Fitting a helical minibinder to a metal-sensing repressor

The target, a metal-sensing transcriptional repressor from Eggerthellaceae, offers a helical surface on which aliphatic and aromatic side chains lie beside charged and polar ones. A binder must cover the nonpolar groups without crowding them, and must repay any polar group it strips of water with a suitable partner.

Target sequence: MTDPTPAAQACCGKQKDTPRSDELQADLTRRINRAIGQLGGVKAMIEDNRYCGDVLTQLAAVESAVHAISGIVLTNHFHTCVVEQIQAGNEEIVDEALALVKKFSR

Starting binder, two helices joined by a loop: SSSKKEIAIRLVAILAEFLIDQINNAAAAAAARRRGGDDDDDGDDLVEDVVELAEEQIEQMPEVIDSIVEKVLS

Backbone model:
Amino acid sequence: MTDPTPAAQACCGKQKDTPRSDELQADLTRRINRAIGQLGGVKAMIEDNRYCGDVLTQLAAVESAVHAISGIVLTNHFHTCVVEQIQAGNEEIVDEALALVKKFSR
Amino acid sequence: SSSKKEIAIRLVAILAEFLIDQINNAAAAAAARRRGGDDDDDGDDLVEDVVELAEEQIEQMPEVIDSIVEKVLS
């Protein structure tokens, strides 16, 4: 493979020899589905002109859950792409990892 | 050798910053839940998921750090 080049492949550099585990897939899916369900409730609260404090409380919970989901994805990125790129001598991946953490953490 | 040590130190610092962020997210979620056990929203399951994840991350972080450092230094 010497061709085309989506940025995602440049970051990772390899096909997954070890696919994401069934447990990780199920965990991510469950957390996403719960967040989707909660946002549906928030939409209904907005349509019903509910008190903004109640809406904000629900949104805060969803925001925390989405942030946690992002953390799971980033942890998997460290275990796979970042480690493999460092082993391949691509030290630029460290700068990219730092940028991701700073973007994620803010 | 020195370059590899510097890379490992930077990665440990990055992982520590990441863990601190996850702990702060869990603390914020727990505070928003209002620890009275009030049944005032349907977000309690989401908050429990966030707190449990942070606990697991704290437990797993030493192994994550060791694995990454070992691979960087080898």

All structures and outcomes here are computational predictions, and none has been measured. Each design applies edits to the template, the best binder so far, and is compared with it. Edited residues always belong to the binder.

The first design combines Leu11Ile, Ala29Leu and Val72Ile. Leu11 packs against target Ile86 and Val94, Ala29 grazes target Ser64, and Val72 rests on target Ile86. The design ranks lower. Both isoleucines keep the old partners, and Leu29 reaches target Ala61 and Ser64. Binder Asp21 stops packing on target His67, so the added bulk may shift the first helix.

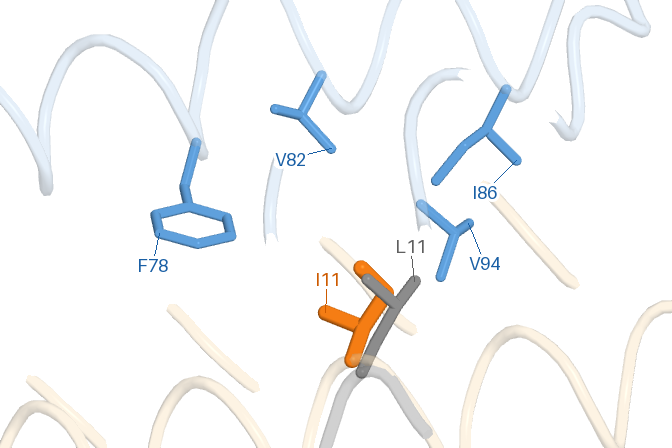
Leu11Ile near target Phe78, Ile86 and Val94, with the old side chain gray, the new one orange and target residues blue. In every panel, a dashed line is a polar contact in that particular model; some don't hold up in repeat predictions, and the text doesn't count them.

Design 2 makes Phe18Tyr, Asp42Leu, Leu46Val and Leu53Tyr. Phe18 lies against target Gly71, Leu74 and Phe104, and Leu53 against target Ala68 and Ile72. Leu46 spans target Arg34, Gln38, Ala61, Val62 and Ala65, while Asp42 brushes target Gln38 and Gln58. The modelled interface deteriorates. Both tyrosines hydrogen-bond to target Thr75 and the Gly71 backbone, but contacts with target Phe104 and Ala68 disappear. Leu42 gains packing and Val46 loses some. The new bonds may not repay the cost of burying hydroxyls.

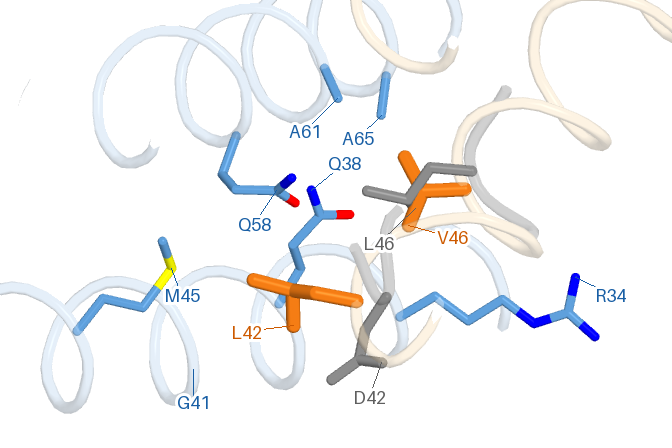
Leu46Val and Asp42Leu beside target Arg34, Gln38, Gln58 and Ala61.

Design 3 tries Asp41Gln and Asp45Pro. Loop residue Asp41 has no lasting partner, and Asp45, early in the second helix, only skims target Arg34. The pair is predicted to be harmless, though no gain. The new residues are equally detached, suggesting that neither acid matters much here.

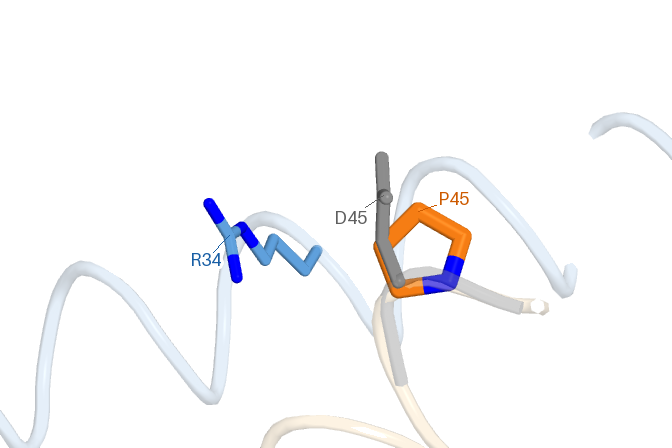
Asp45Pro next to target Arg34.

Design 4 pairs Asp45Arg, beside target Arg34, with Val72Ile, on target Ile86. It ranks about level with the template. Arg45 packs against target Arg34 despite their like charges, and Ile72 keeps its partner. This makes Val72Ile an unlikely cause of the first design's decline.

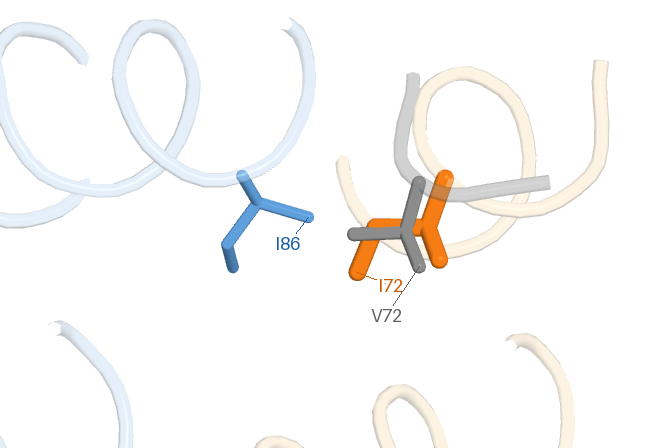
Val72Ile against target Ile86.

Design 5 brings Arg10Met, Ile14Met, Gln22Lys and Asp42Thr. Arg10 packs on target Val94 and forms a salt bridge with target Asp95, and Ile14 sits among target Phe78, Leu98 and Val101. Gln22 and Asp42 make only glancing contacts. By the model, this design is far less likely to bind, and it has no reliable pose. Losing the salt bridge while reshaping the neighbouring hydrophobic contact is a plausible cause.

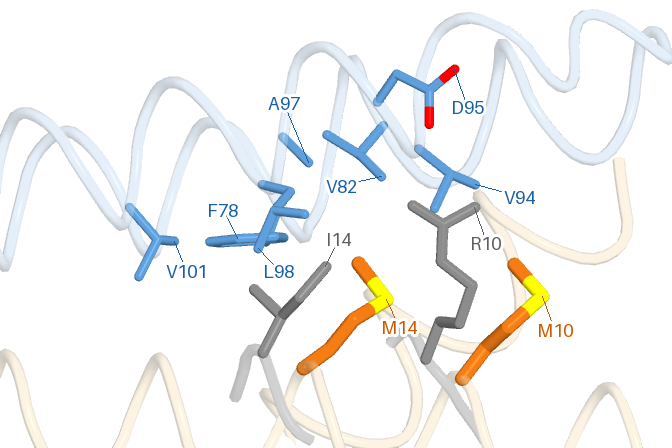
Ile14Met and Arg10Met, laid onto the template's pose, near target Phe78, Val94, Asp95 and Leu98.

Design 6 introduces Asp21His and Asp45Tyr. Asp21 hydrogen-bonds to target His67 and touches target Ser105, while Asp45 is peripheral. The pair is predicted to be harmful. His21 exchanges target His67 for packing on Phe104 and a hydrogen bond to Ser105, and Tyr45 scarcely meets the target. Position 45 has tolerated other changes, so the ring at 21 is the likelier misfit.

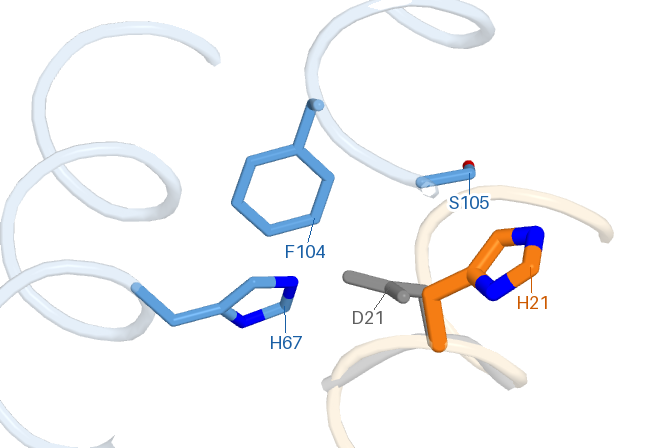
Asp21His among target His67, Phe104 and Ser105.

Design 7 consists of Arg10Gln, Asp41Arg and Lys71Tyr. Arg10 pairs with target Asp95, Asp41 is free, and Lys71 lies along target Val83 and Gln87. It ranks far lower, and the model cannot place it with confidence. Both designs lacking Arg10 behave this way, which points to its salt bridge, although other edits accompany each.

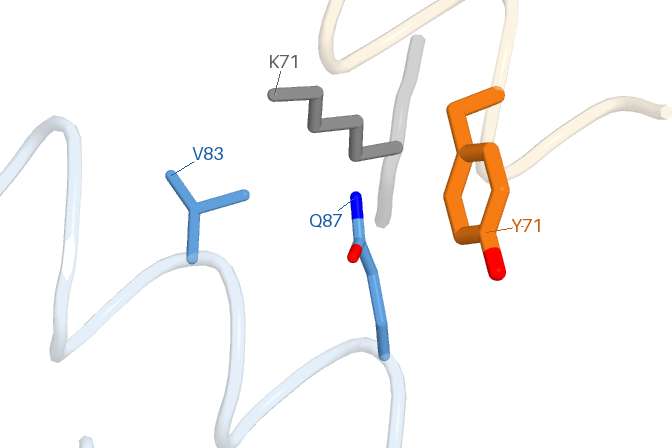
Lys71Tyr beside target Val83 and Gln87.

Design 8 makes Asp40Pro in the loop and Gly43Ile at the start of the second helix. Both old residues graze target Gln58, and Gly43 also brushes target Gln38 and Ala61. The modelled interface improves, and this becomes the template. Ile43 packs on target Ala61, while Pro40 has no steady contact. The isoleucine probably fills empty space, and both edits may reduce backbone flexibility.

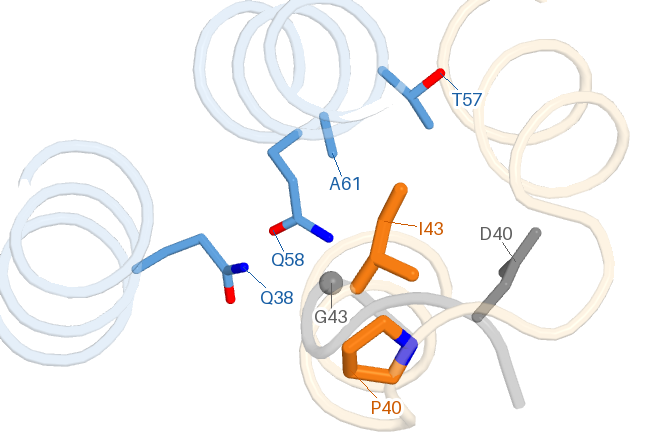
Gly43Ile and Asp40Pro near target Gln38, Thr57, Gln58 and Ala61.

Design 9 tests Leu46Met and Gln57Ser. Leu46 still occupies the patch around target Gln38 and Ala61, and Gln57 just reaches target Thr75. The result ranks lower. Met46 keeps the same partners and Ser57 loses a faint one, so the contacts offer little explanation.

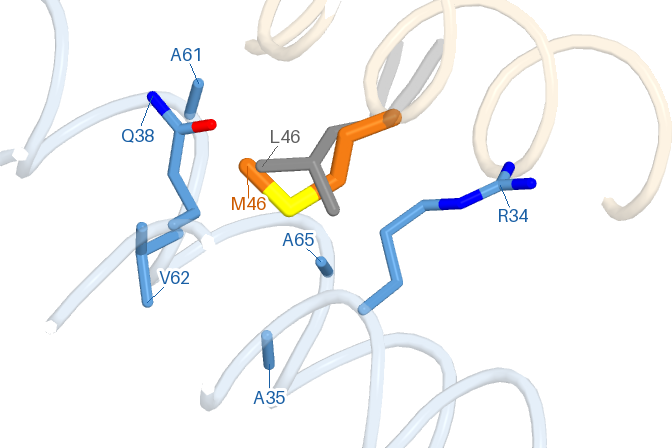
Leu46Met among target Arg34, Gln38, Ala61, Val62 and Ala65.

Design 10 combines Leu11Ala, Asp21Glu, Ala32Glu and Asp49Glu. Leu11 covers target Ile86 and Val94, Asp21 bonds to target His67, Ala32 hovers near target Ala60 and Ala61, and Asp49 forms salt bridges with target Arg30 and Arg34. The set is predicted to be very harmful, and no dependable pose emerges. Ala11 may leave a cavity, Glu32 puts charge near nonpolar surface, and the lengthened acids may overshoot their partners. These effects cannot be separated.

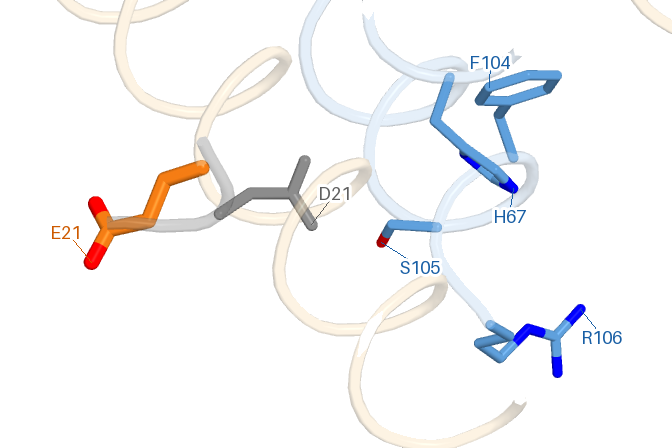
Asp21Glu near target His67, Phe104 and Ser105.

Design 11 makes Asp21Ala, Ala32Leu and Lys71Arg. Besides its bond to target His67, Asp21 now touches target Phe104 and Ser105. Ala32 barely reaches the target, and Lys71 meets target Val83 and Gln87. The design ranks higher and becomes the template. Ala21 gives up the hydrogen bond but keeps its other two partners, Leu32 packs on target Ala60 and Ala61, and Arg71 stays on target Val83. Binder Phe18 gains target Thr75, Phe78 and Val101. A small residue at 21 may let the helix settle closer, which would fit the poorer designs with histidine and glutamate.

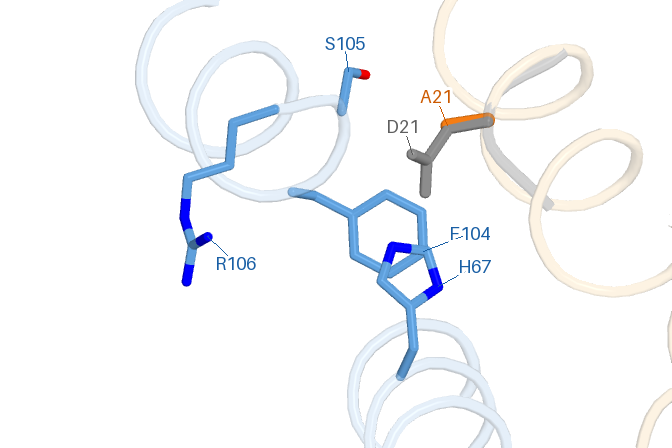
Asp21Ala near target His67, Phe104 and Ser105.

Design 12 tries Ile7Leu and Ile58Val. Ile7 packs on target Ile86 and Glu91, whereas Ile58 has no stable target contact. The modelled interface deteriorates. Leu7 trades target Ile86 for Val94, and binder Phe18 and Ile68 lose target Thr75 and Val83, respectively. Either the altered branching at 7 or looser internal packing at 58 could be responsible.

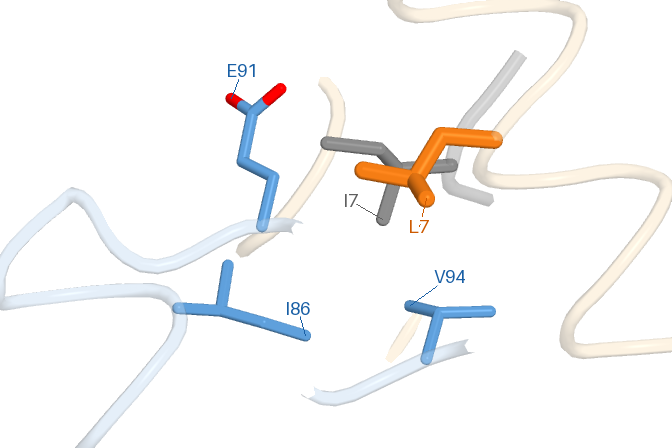
Ile7Leu among target Ile86, Glu91 and Val94.

Design 13 carries Phe18Met, Gln22Met, Leu46Thr and Gln57Asn. Phe18 fills the pocket lined by target Gly71, Leu74, Thr75, Phe78, Val101 and Phe104. Gln22 touches target Phe104, Leu46 covers the patch around target Gln38, and Gln57 skims target Thr75. This design is more likely to bind, by the model, and takes over as template. The methionines retain the old partners, Thr46 keeps only target Gln38, and Asn57 hydrogen-bonds to the backbone of target Ala68. Binder Leu11 also gains target Phe78. Flexible, nonpolar methionines may fit the pocket more comfortably, but the credit belongs to the set.

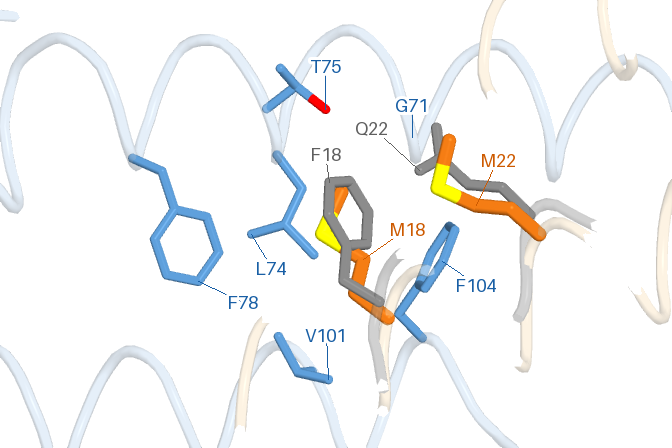
Phe18Met and Gln22Met near target Gly71, Leu74, Phe78 and Phe104.

Design 14 introduces Met18Trp in that pocket and Ala54Trp, where the alanine grazes target Ala68. It ranks far lower. Trp18 loses target Thr75, Phe78 and Phe104, while Trp54 bonds to target Ser64 and packs on His67 and Ala68. Binder residues 11, 17 and 21 also lose contacts, as though the large rings prop the first helix away.

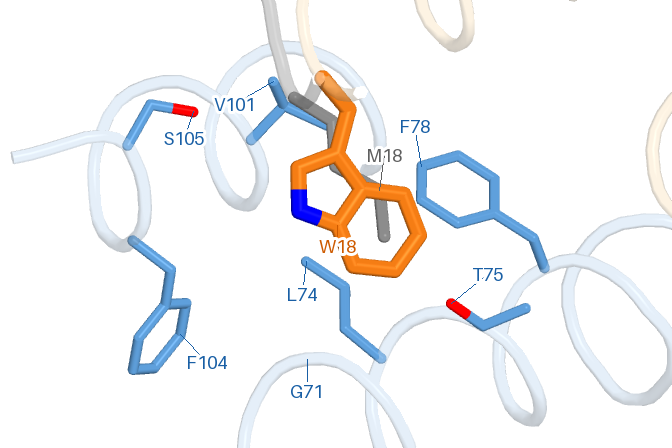
Met18Trp among target Gly71, Leu74, Phe78, Val101 and Phe104.

Design 15 makes Ser3Arg, Leu11Ile and Ala31Arg. Ser3 and Ala31 lack steady partners, while Leu11 touches target Phe78, Ile86 and Val94. The ranking hardly moves. Arg3 forms a salt bridge with target Glu91, but binder Ser2 loses its backbone bond to that residue. Ile11 keeps only target Ile86, and Arg31 stays free. Gains and losses may cancel.

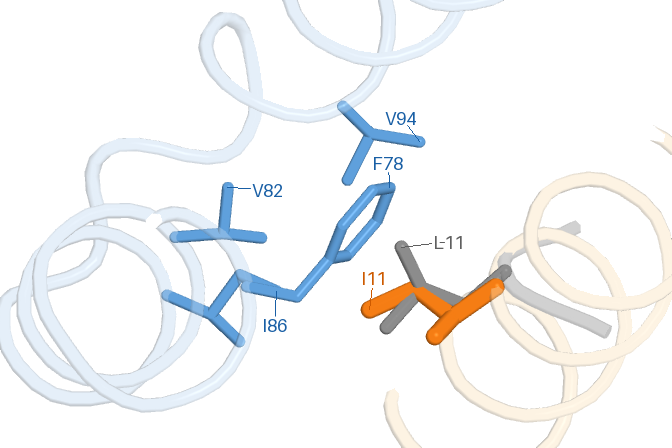
Leu11Ile near target Phe78, Ile86 and Val94.

Design 16 pairs Asn24Arg with Val50Ala. Asn24 has no regular partner, and Val50 packs on target Ala61, Ser64 and Ala65. The pair is predicted to be helpful, giving a new template. Arg24 only brushes target Ser105 and Arg106, and Ala50 keeps just target Ala65. The contacts do not explain the gain, though both new residues favor helices more than the old ones do.

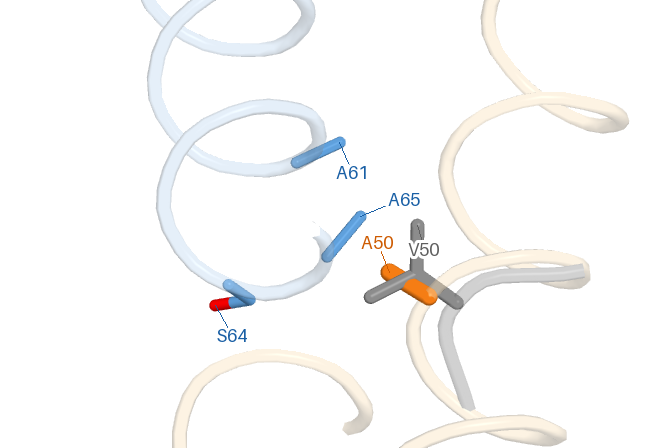
Val50Ala facing target Ala61, Ser64 and Ala65.

Design 17 combines Ala29Glu, Asp41Val, Asp49Arg and Glu56Asp. Ala29 lies near target Ser64. In this template, Asp41, Asp49 and Glu56 form salt bridges with target Arg50, Arg34 and Arg31, respectively. The modelled interface deteriorates sharply. Glu29 bonds to target Ser64, but all three bridges vanish, and Arg49 puts positive charge beside target Arg34. Lost charge complementarity is the likely cause.

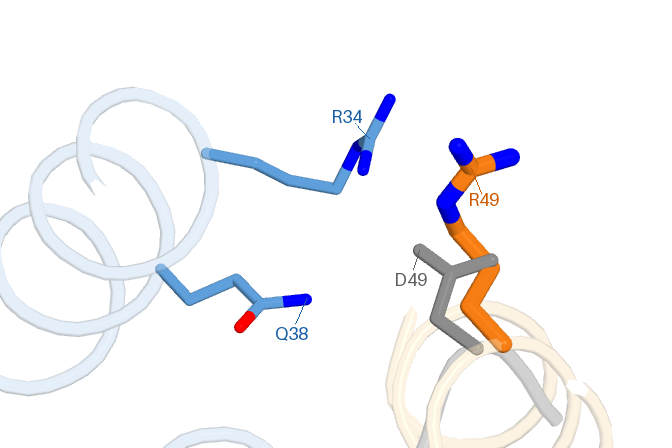
Asp49Arg beside target Arg34 and Gln38.

Design 18 tries Ala29Ser, Arg34Lys and Ala54Leu. The alanines lightly touch target Ser64 and Ala68, respectively, and binder Arg34 pairs with target Asp54. By the model, it is less likely to bind. Lys34 preserves the salt bridge, Ser29 bonds to target Ser64 and Leu54 packs on target Ala68, yet binder Met18 loses target Phe78. Every enlargement at 29 or 54 has come in a lower-ranked design, suggesting limited room.

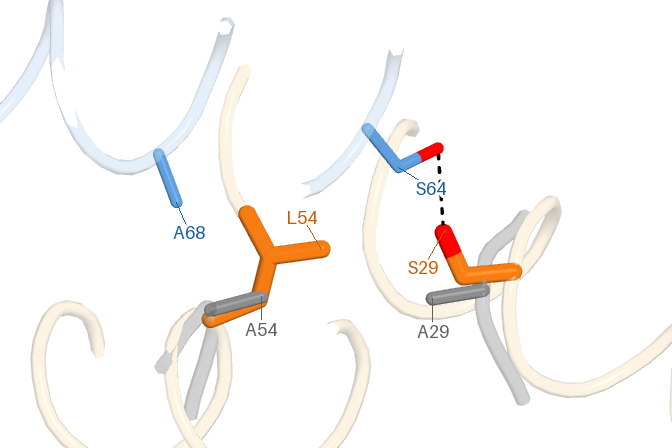
Ala54Leu and Ala29Ser near target Ser64 and Ala68.

Design 19 makes Met22Tyr and Met61Val. Met22 packs on target Gly71 and Phe104, and Met61 grazes target Thr75. The design ranks lower. Val61 loses touch with the target. Tyr22 hydrogen-bonds to target Thr75 and the Gly71 backbone, while binder Met18 loses both residues, apparently crowded out by the ring.

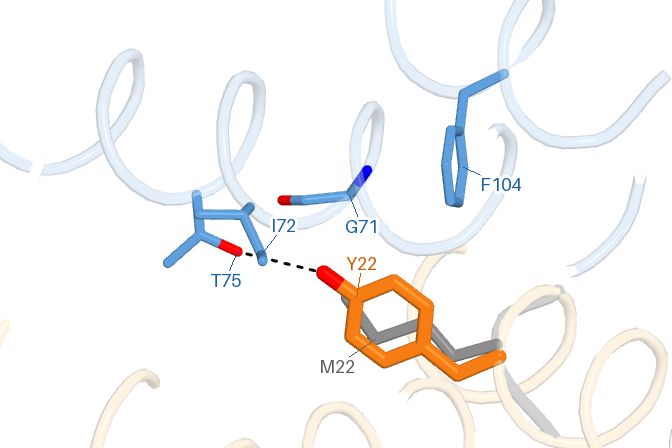
Met22Tyr among target Gly71, Thr75 and Phe104.

Design 16 is the best overall, ranking far above the start with a confidently predicted interface. It carries Phe18Met, Asp21Ala, Gln22Met, Asn24Arg, Ala32Leu, Asp40Pro, Gly43Ile, Leu46Thr, Val50Ala, Gln57Asn and Lys71Arg.

Final binder: SSSKKEIAIRLVAILAEMLIAMIRNAAAAAALRRRGGDDPDDIDDTVEDAVELAEENIEQMPEVIDSIVERVLS

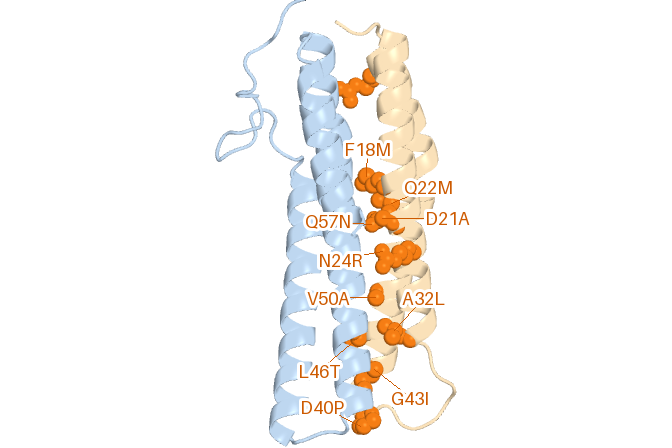
The final complex, with the target pale blue, the binder pale orange and side chains that differ from the start as orange spheres.

The predictions favor a nonpolar stripe along the binder's first helix, with Ile7, Leu11 and Ile14 covering target Ile86, Val94, Phe78 and Leu98, and flexible methionines at 18 and 22 near target Gly71 and Phe104. Binder Ile68 and Val72 extend this cover over target Val83 and Ile86, while Leu32 and Ile43 add packing around the loop. Alanine suits binder positions 21, 29, 50 and 54. Around this core, the model favors matched charges: binder Arg10 with target Asp95, a base at 34 with target Asp54, and binder Asp49 and Glu56 with target Arg34 and Arg31.

Since edits came in groups, each preference is an inference. The predictions argue against removing Arg10, placing positive charge at 49 and crowding the interface with tryptophan. They also disfavor tyrosines aimed at target Gly71 and Thr75, whose new hydrogen bonds appear only in lower-ranked designs.